Interviewer: The target is the Ras-binding domain of the mouse kinase A-Raf: GTVKVYLPNKQRTVVTVREGMSVYDSLDKALKVRGLNQDCCVVYRLIKGRKTVTAWDTAIAPLDGEELIVEVL

The starting binder is a nanobody, numbered sequentially along its chain: QWQLVESGGGLVQAGGSLRLSCTASGFTLSTYLNGWYRQTAGNEREWVAFITRKGYTIYADSVKGRFTISRDNAKNTVYLQMNSLKPEDTAVYYCATLGGRGRGYGGNGTYWGQGTPVTVSS

Here is the predicted structure of the unmutated complex.
């Protein structure tokens, strides 16, 4: 499965769901490539048009098929 | 053992103010993402406001400009100052800590307090 991720500056990526990995583990490289770190960002789950604050250490596998939004603080 | 204890809820007239407090014991609050959720009868908990480890604040659109989150590290306490309250703000308010080893509603890494009820009368 996959999770669609909306990143700053209208960028998007898709991450593969893997057991034993967190949201942090799944997005770390995508953030680093863009000069971002997780301490300066917040991640939300997008559920039916609503954003919900989510911890970076949340497991990625239960989020299969969902969308995440990353915003710079 | 980790605990989050909320206080400050109650009955208030529309347009009024309340200040909620959440004191942590057993761990250092500022090493995690801290904040507040609220829940009305028959609905899922919704996030309200969060403060990051570095002190940045974020707010749900429905409360921006009316609510202010803050943290006092010396007291190991996070606050929610709620101004210009509306009947729609009536809910049970829960303190939450995300990114820690605690367990609770919302899955991995979320730890919850027991909640403090807030009622806003018209």
């Amino acid at each position: 499965g996959t999770v669609k991720v909306y990143l700053p500056n209208k960028q998007r990526t898709v991450v593969t769901v893997r057991e034993g990995m967190s949201v942090y583990d799944s997005l770390d490289k995508a953030l680093k490539v863009r000069g971002l770190n997780q301490d300066c960002c917040v991640v939300y789950r997008l559920i039916k048009g609503r954003k919900t604050v989510t911890a970076w250490d949340t497991a990625i596998a239960p989020l299969d098929g969902e969308e995440l939004i990353v915003e710079v603080l | 053992q980790w605990q989050l204890v909320e206080s400050g809820g109650g009955l208030v007239q529309a347009g009024g103010s309340l200040r909620l407090s959440c004191t942590a014991s057993g761990f250092t609050l500022s090493t995690y993402l801290n904040g507040w959720y609220r829940q009305t009868a028959g609905n899922e908990r919704e996030w309200v406001a969060f403060i990051t480890r570095k002190g940045y604040t974020i707010y749900a659109d429905s409360v921006k400009g009316r609510f202010t989150i803050s943290r006092d590290n010396a007291k190991n306490t996070v606050y929610l100052q709620m101004n210009s309250l509306k009947p729609e703000d009536t809910a049970v308010y829960y303190c939450a800590t995300l990114g820690g080893r605690g367990r609770g509603y919302g899955g991995n890494g979320t730890y919850w307090g027991q909640g403090t009820p807030v009622t806003v009368s018209s």

Designer: All structures and binding changes here come from a model's prediction of each variant's interface, not from measurement.

Interviewer: What does Gly104Pro do in the binder's CDR3 loop?

Designer: Gly104 has no steady contact with the target. The mutation is predicted to strengthen binding, so it becomes the running best. Proline makes no steady contact either, but the binder's Gly100 gains a backbone hydrogen bond to target Asp57, and its Arg101 a salt bridge to target Asp25. Proline restricts backbone motion, so it may hold the loop in a useful shape.

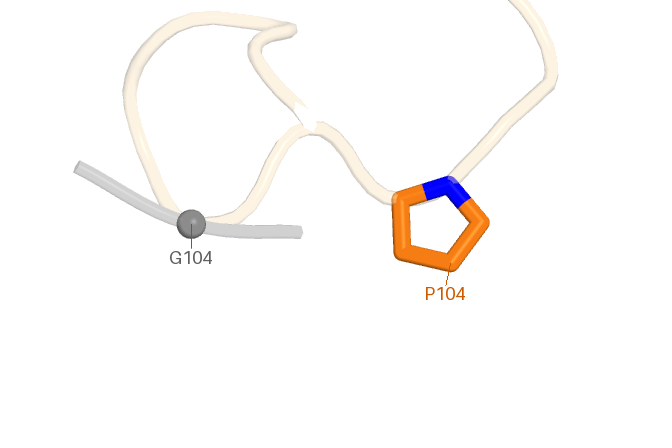
Gly104Pro, with the old residue gray and the new one orange; target residues, blue in close-ups, are too distant to appear. Here and below, any dashes link polar atoms that lie close in one sampled model; a bond that most other predictions lack is treated as absent in the text.

Interviewer: What about adding Leu33Met, Ile58Val and Gly100Gln?

Designer: Leu33 in CDR1 rests on target Ala55, Ile58 in CDR2 on target Val42 and Leu73, and Gly100 bonds to target Asp57. Predicted binding is about unchanged, and the running best stays. The pose shifts: Met33 takes over target Val42, Val58 keeps only target Leu73, and Gln100 reaches target Gln38. New hydrogen bonds to the target backbone may be offset by losing the Asp25 salt bridge.

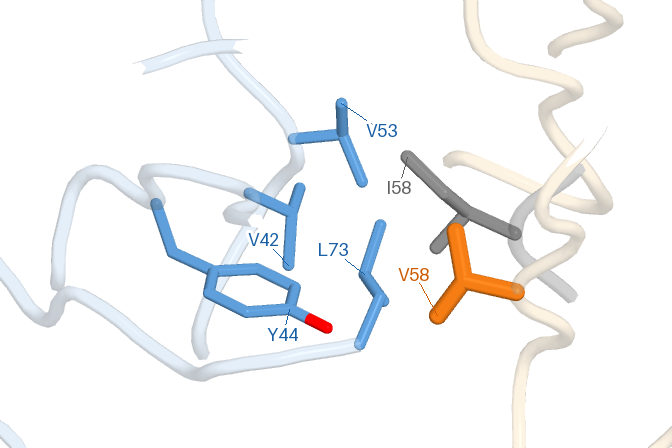
Ile58Val beside target Val42, Tyr44, Val53 and Leu73.

Interviewer: And Gly99Arg with Arg101His?

Designer: Gly99 grazes target Ala55 and Asp57, while Arg101 engages target Ser22, Asp25 and the Asp57 backbone. This pair is predicted to weaken binding greatly and is dropped. No reliable pose emerges, but arginine may crowd a tight spot, and histidine is a short, mostly neutral substitute in a salt bridge.

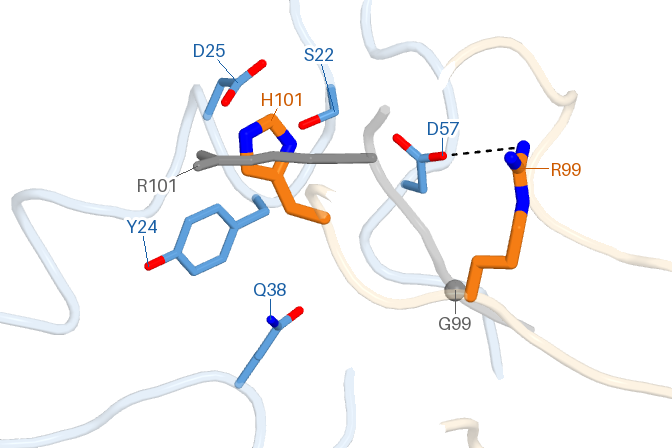
Arg101His and Gly99Arg near target Ser22, Tyr24, Asp25, Gln38 and Asp57.

Interviewer: How do Leu33Met, Lys54Arg and Asn108Asp fare?

Designer: Leu33 contacts target Ala55, Lys54 in CDR2 forms a salt bridge with target Asp39, and Asn108 in CDR3 has no steady partner. The mutant is predicted to weaken binding and is set aside. Arg54 touches target Asp39 without the bridge, Met33 only skims target Val53, and Asp108 stays unpaired. The missing bridge may contribute, as may the lost bond from Gly100 to target Asp57.

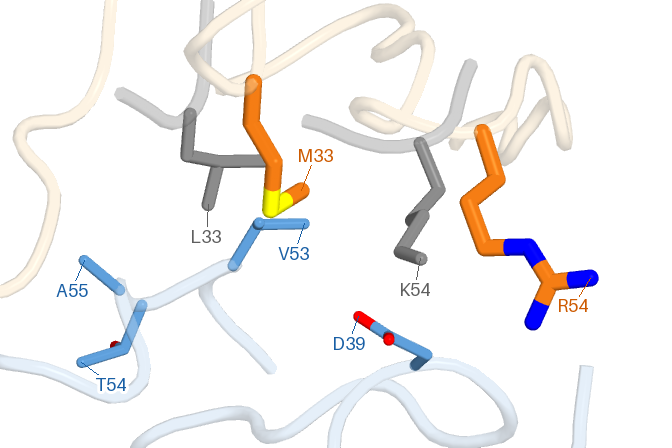
Leu33Met and Lys54Arg with target Asp39, Val53, Thr54 and Ala55.

Interviewer: What happens with Tyr56His, Ile58Trp and Tyr105Ser?

Designer: In CDR2, Tyr56 and Ile58 lie against target Leu73, with Ile58 also on target Val42. Tyr105 in CDR3 holds no lasting contact. Predicted binding weakens sharply, so none is kept. The model cannot place this binder with confidence. Tryptophan may be too bulky for that hydrophobic patch, or histidine too polar.

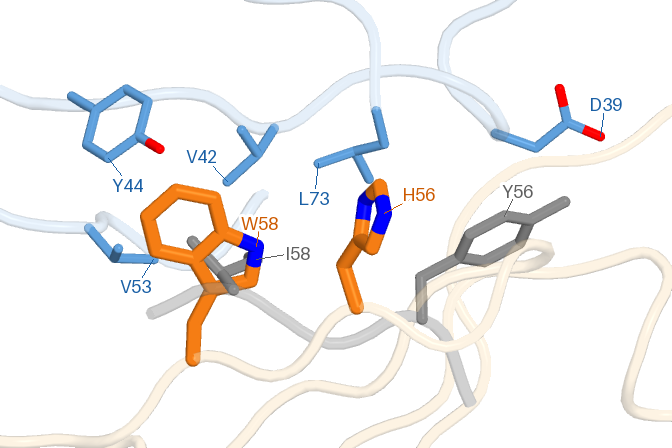
Ile58Trp and Tyr56His with target Asp39, Val42, Tyr44, Val53 and Leu73.

Interviewer: And Tyr56Ala, Gly99Ser and Gly100Ser?

Designer: Tyr56 covers target Leu73, and both glycines sit by target Asp57. These are also predicted to weaken binding greatly and are discarded. There is no trustworthy pose to read, but alanine removes a broad packing surface, and the serines may disfavor a turn that glycine adopts easily.

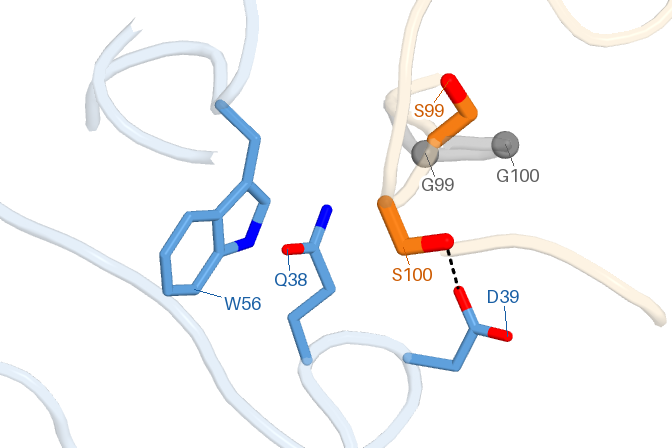
Gly100Ser and Gly99Ser near target Gln38, Asp39 and Trp56.

Interviewer: What of Leu33Met, Tyr56Phe and Gly100Val?

Designer: The original residues meet target Ala55, Leu73 and Asp57, respectively. Binding is predicted to stay about level, so the running best stands. Phe56 still covers target Leu73, suggesting that tyrosine's hydroxyl is dispensable. Met33 settles on target Val53 and binder Leu98 on target Ala55, but Val100 has no steady contact and the bridge to target Asp25 disappears.

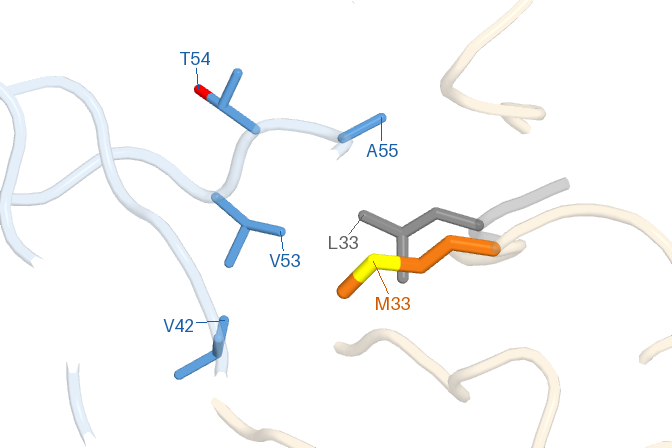
Leu33Met among target Val42, Val53, Thr54 and Ala55.

Interviewer: How about Tyr56Ile with Gly100Thr?

Designer: These replace the ring on target Leu73 and the glycine bonded to target Asp57. They are predicted to weaken binding and are left behind. Ile56 still reaches Leu73, but Thr100 loses the hydrogen bond and the binder shifts. It gains backbone bonds elsewhere, yet its Trp47, Lys54 and Ile58 lose packing on target Thr52, Asp39 and Val42, which plausibly costs more.

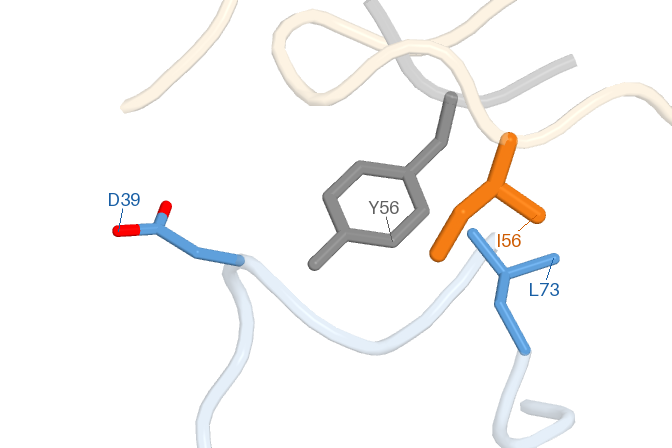
Tyr56Ile beside target Asp39 and Leu73.

Interviewer: What do Leu33Met and Gly100Gln do as a pair?

Designer: Again, Leu33 starts on target Ala55 and Gly100 on target Asp57. The pair is predicted to strengthen binding and becomes the running best. Both new residues touch the target only lightly, so the benefit may be indirect: framework Tyr37 bonds to the backbone of target Val53, and the binder's Thr52 and Leu98 meet target Leu73 and Ala55. The same pair with Ile58Val brought no gain, so valine seems too short there.

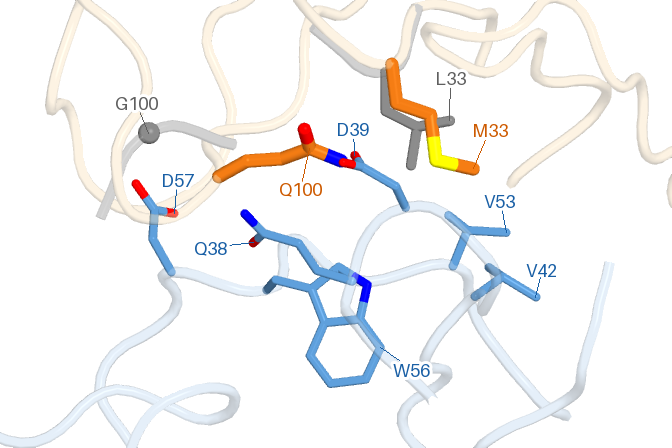
Gly100Gln and Leu33Met with target Gln38, Asp39, Val42, Val53, Trp56 and Asp57.

Interviewer: From there, what about Thr52Asn, Tyr105Phe and Asn108Asp?

Designer: Thr52 in CDR2 leans on target Leu73, Tyr105 has no stable partner, and Asn108 brushes target Asp57. Predicted binding strengthens, and all three join the running best. Asn52 keeps Leu73 and adds a hydrogen bond to the backbone of target Asp39. The binder's backbone from Phe105 to Asp108 now bonds along target Asp57, Thr58 and Ala59. This network appears to outweigh lost salt bridges to target Asp25 and Asp39, though no single mutation can be credited.

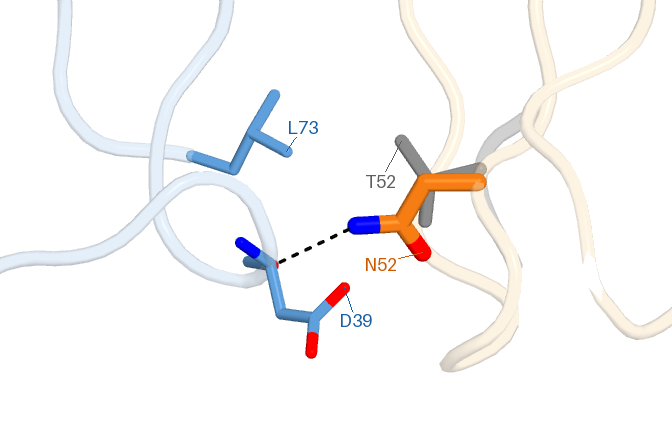
Thr52Asn beside target Asp39 and Leu73.

Interviewer: And two reversions, Asn52Thr and Gln100Gly, together with Ile58Leu?

Designer: Asn52 contacts target Asp39 and Leu73, Gln100 target Gln38, and Ile58 target Val42. The prediction is essentially unchanged binding, so the running best holds. The bond to target Asp39 goes, but Leu58 spans target Val42 and Leu73, and binder Arg101 regains target Asp25, perhaps an even trade.

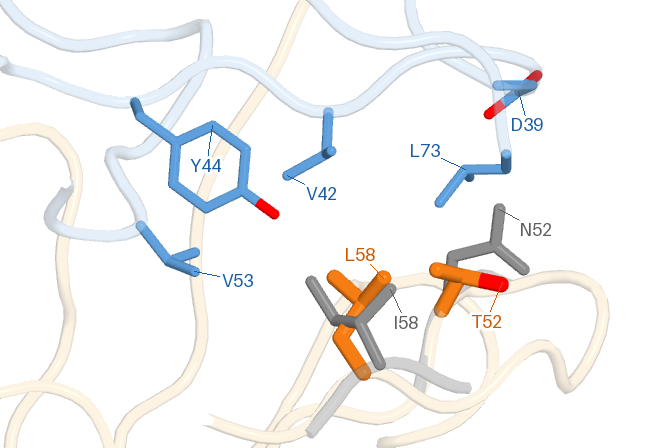
Ile58Leu and Asn52Thr with target Asp39, Val42, Tyr44, Val53 and Leu73.

Interviewer: What comes of Asn52Arg, Leu98Lys and Gly107Trp?

Designer: Asn52 and Gly107 bond to the target backbone at Asp39 and Ala59, and Leu98 sits on target Ala55. The mutant is predicted to weaken binding severely and is dropped. Its pose is uncertain, but charges beside hydrophobic residues, or a large ring where backbones meet, could be responsible.

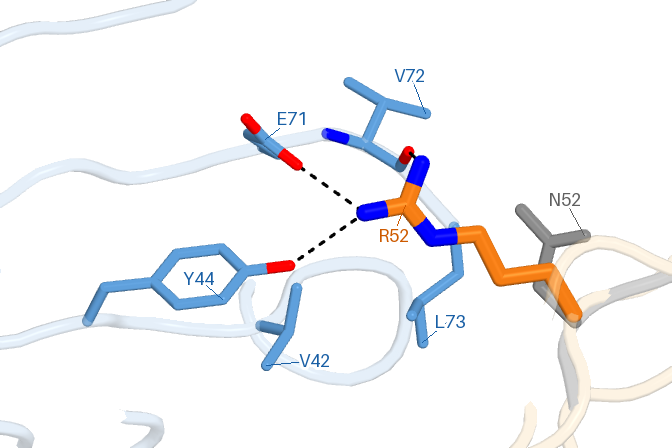
Asn52Arg near target Val42, Tyr44, Glu71, Val72 and Leu73.

Interviewer: How does Arg101Thr with Pro104Ile compare?

Designer: Arg101 now touches target Tyr24 and Gln38 and forms a salt bridge with target Asp28, while Pro104 grazes target Asp57. Predicted binding hardly moves, and neither is adopted. Ile104 rests on target Asp57, whose hydrogen bonds pass from binder residues 105 and 106 to residues 100 through 102. That rearrangement may compensate for the missing arginine.

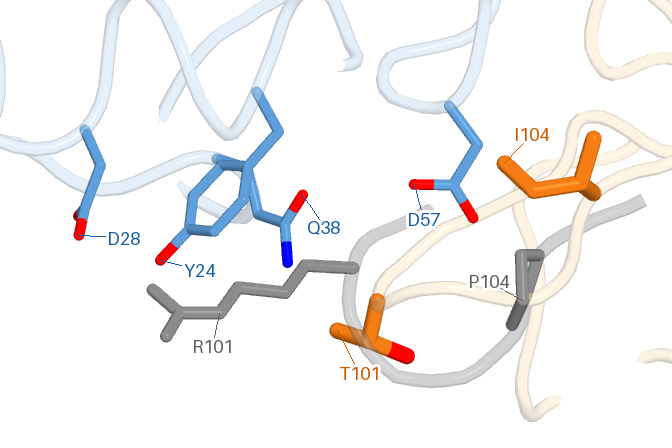
Arg101Thr and Pro104Ile with target Tyr24, Asp28, Gln38 and Asp57.

Interviewer: And Tyr56Asn with Asp108Asn?

Designer: Tyr56 lies on target Leu73, and Asp108's backbone bonds to target Thr58. They are predicted to weaken binding, though with some doubt, and the running best stays. Asn108 keeps its bond, but Asn56 scarcely reaches target Leu73, and binder Gly106 releases target Asp57. Losing the ring is a plausible cause.

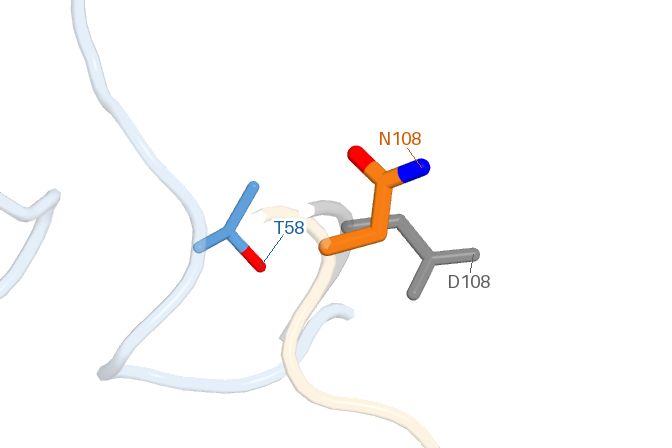
Asp108Asn beside target Thr58.

Interviewer: What about Thr31Asp, Tyr56Phe and Thr110Ile?

Designer: Thr31 in CDR1 has no steady contact, Tyr56 covers target Leu73, and Thr110 in CDR3 skims target Ala55. Together they are predicted to strengthen binding slightly, making a new running best. Each replacement has the same contacts as before, so these do not explain the gain.

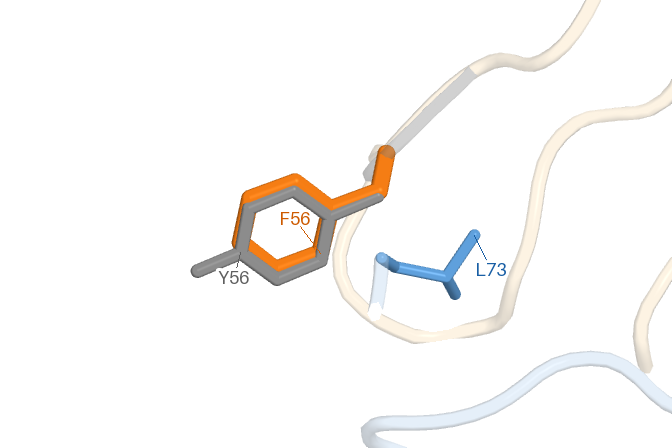
Tyr56Phe beside target Leu73.

Interviewer: And Pro104Arg with Gly106Pro?

Designer: Pro104 lightly touches target Asp57, and Gly106 bonds to it through the backbone. Predicted binding weakens slightly, so neither is kept. Arg104 forms salt bridges with target Asp25 and Asp57, but Pro106, lacking a backbone amide hydrogen, loses its bond, and binder Gly107 lets go of target Ala59. Those losses may outweigh the new charge pairs.

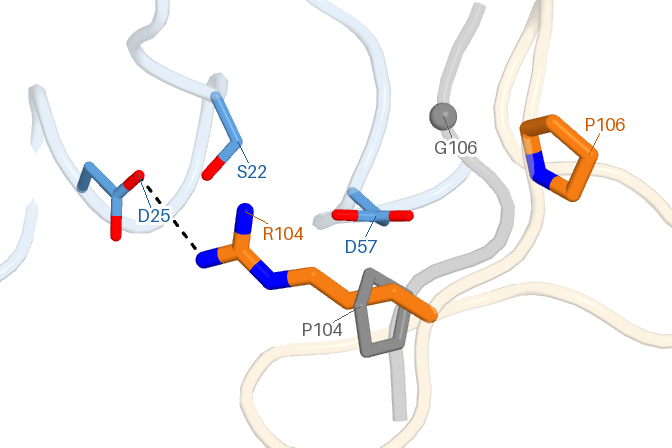
Pro104Arg and Gly106Pro with target Ser22, Asp25 and Asp57.

Interviewer: Which design is best overall?

Designer: It carries Thr31Asp, Leu33Met, Thr52Asn, Tyr56Phe, Gly100Gln, Gly104Pro, Tyr105Phe, Asn108Asp and Thr110Ile. It has a confidently modelled interface and is predicted to bind far more strongly than the start: QWQLVESGGGLVQAGGSLRLSCTASGFTLSDYMNGWYRQTAGNEREWVAFINRKGFTIYADSVKGRFTISRDNAKNTVYLQMNSLKPEDTAVYYCATLGQRGRPFGGDGIYWGQGTPVTVSS

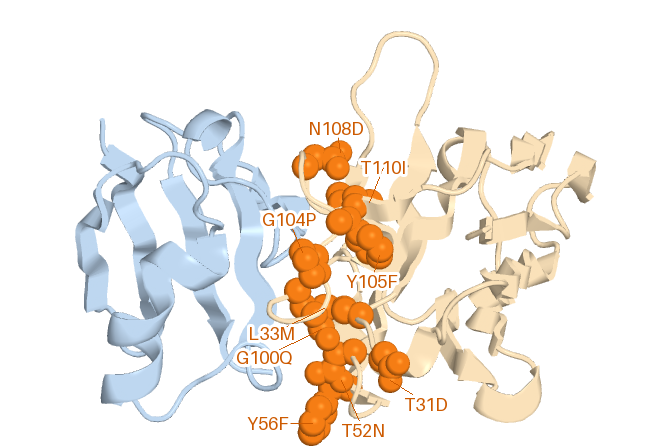
The final complex, with the target pale blue, the binder pale orange and its changed side chains as orange spheres.

Interviewer: So what does this target want from a binder?

Designer: The predictions favor a hydrophobic center. Binder Trp47 covers target Tyr44, Thr52 and Val53, supported by Phe50, while binder Trp47 and Tyr37 hydrogen-bond to the target strand's backbone. Those three were never varied. Beside them, binder position 56 does best with phenylalanine or tyrosine on target Leu73, and position 58 with isoleucine or leucine on target Val42. Binder Leu98 covers target Ala55.

Around that center, the predictions favor polar partners: binder Asn52 and Arg53 at target Asp39, Gln100 at target Gln38, and Arg101 at target Asp28, though positions 52, 100 and 101 tolerate some alternatives. CDR3 lays its backbone along target Asp57 to Ala59, with proline preferred over glycine at binder position 104 and glycines retained at 99, 106 and 107.

The predictions argue against replacing those glycines, using a small or polar residue at 56, putting valine or tryptophan at 58, or adding positive charge at 52 and 98. Most of these warnings come from combined mutations, so the blame on any one remains an inference.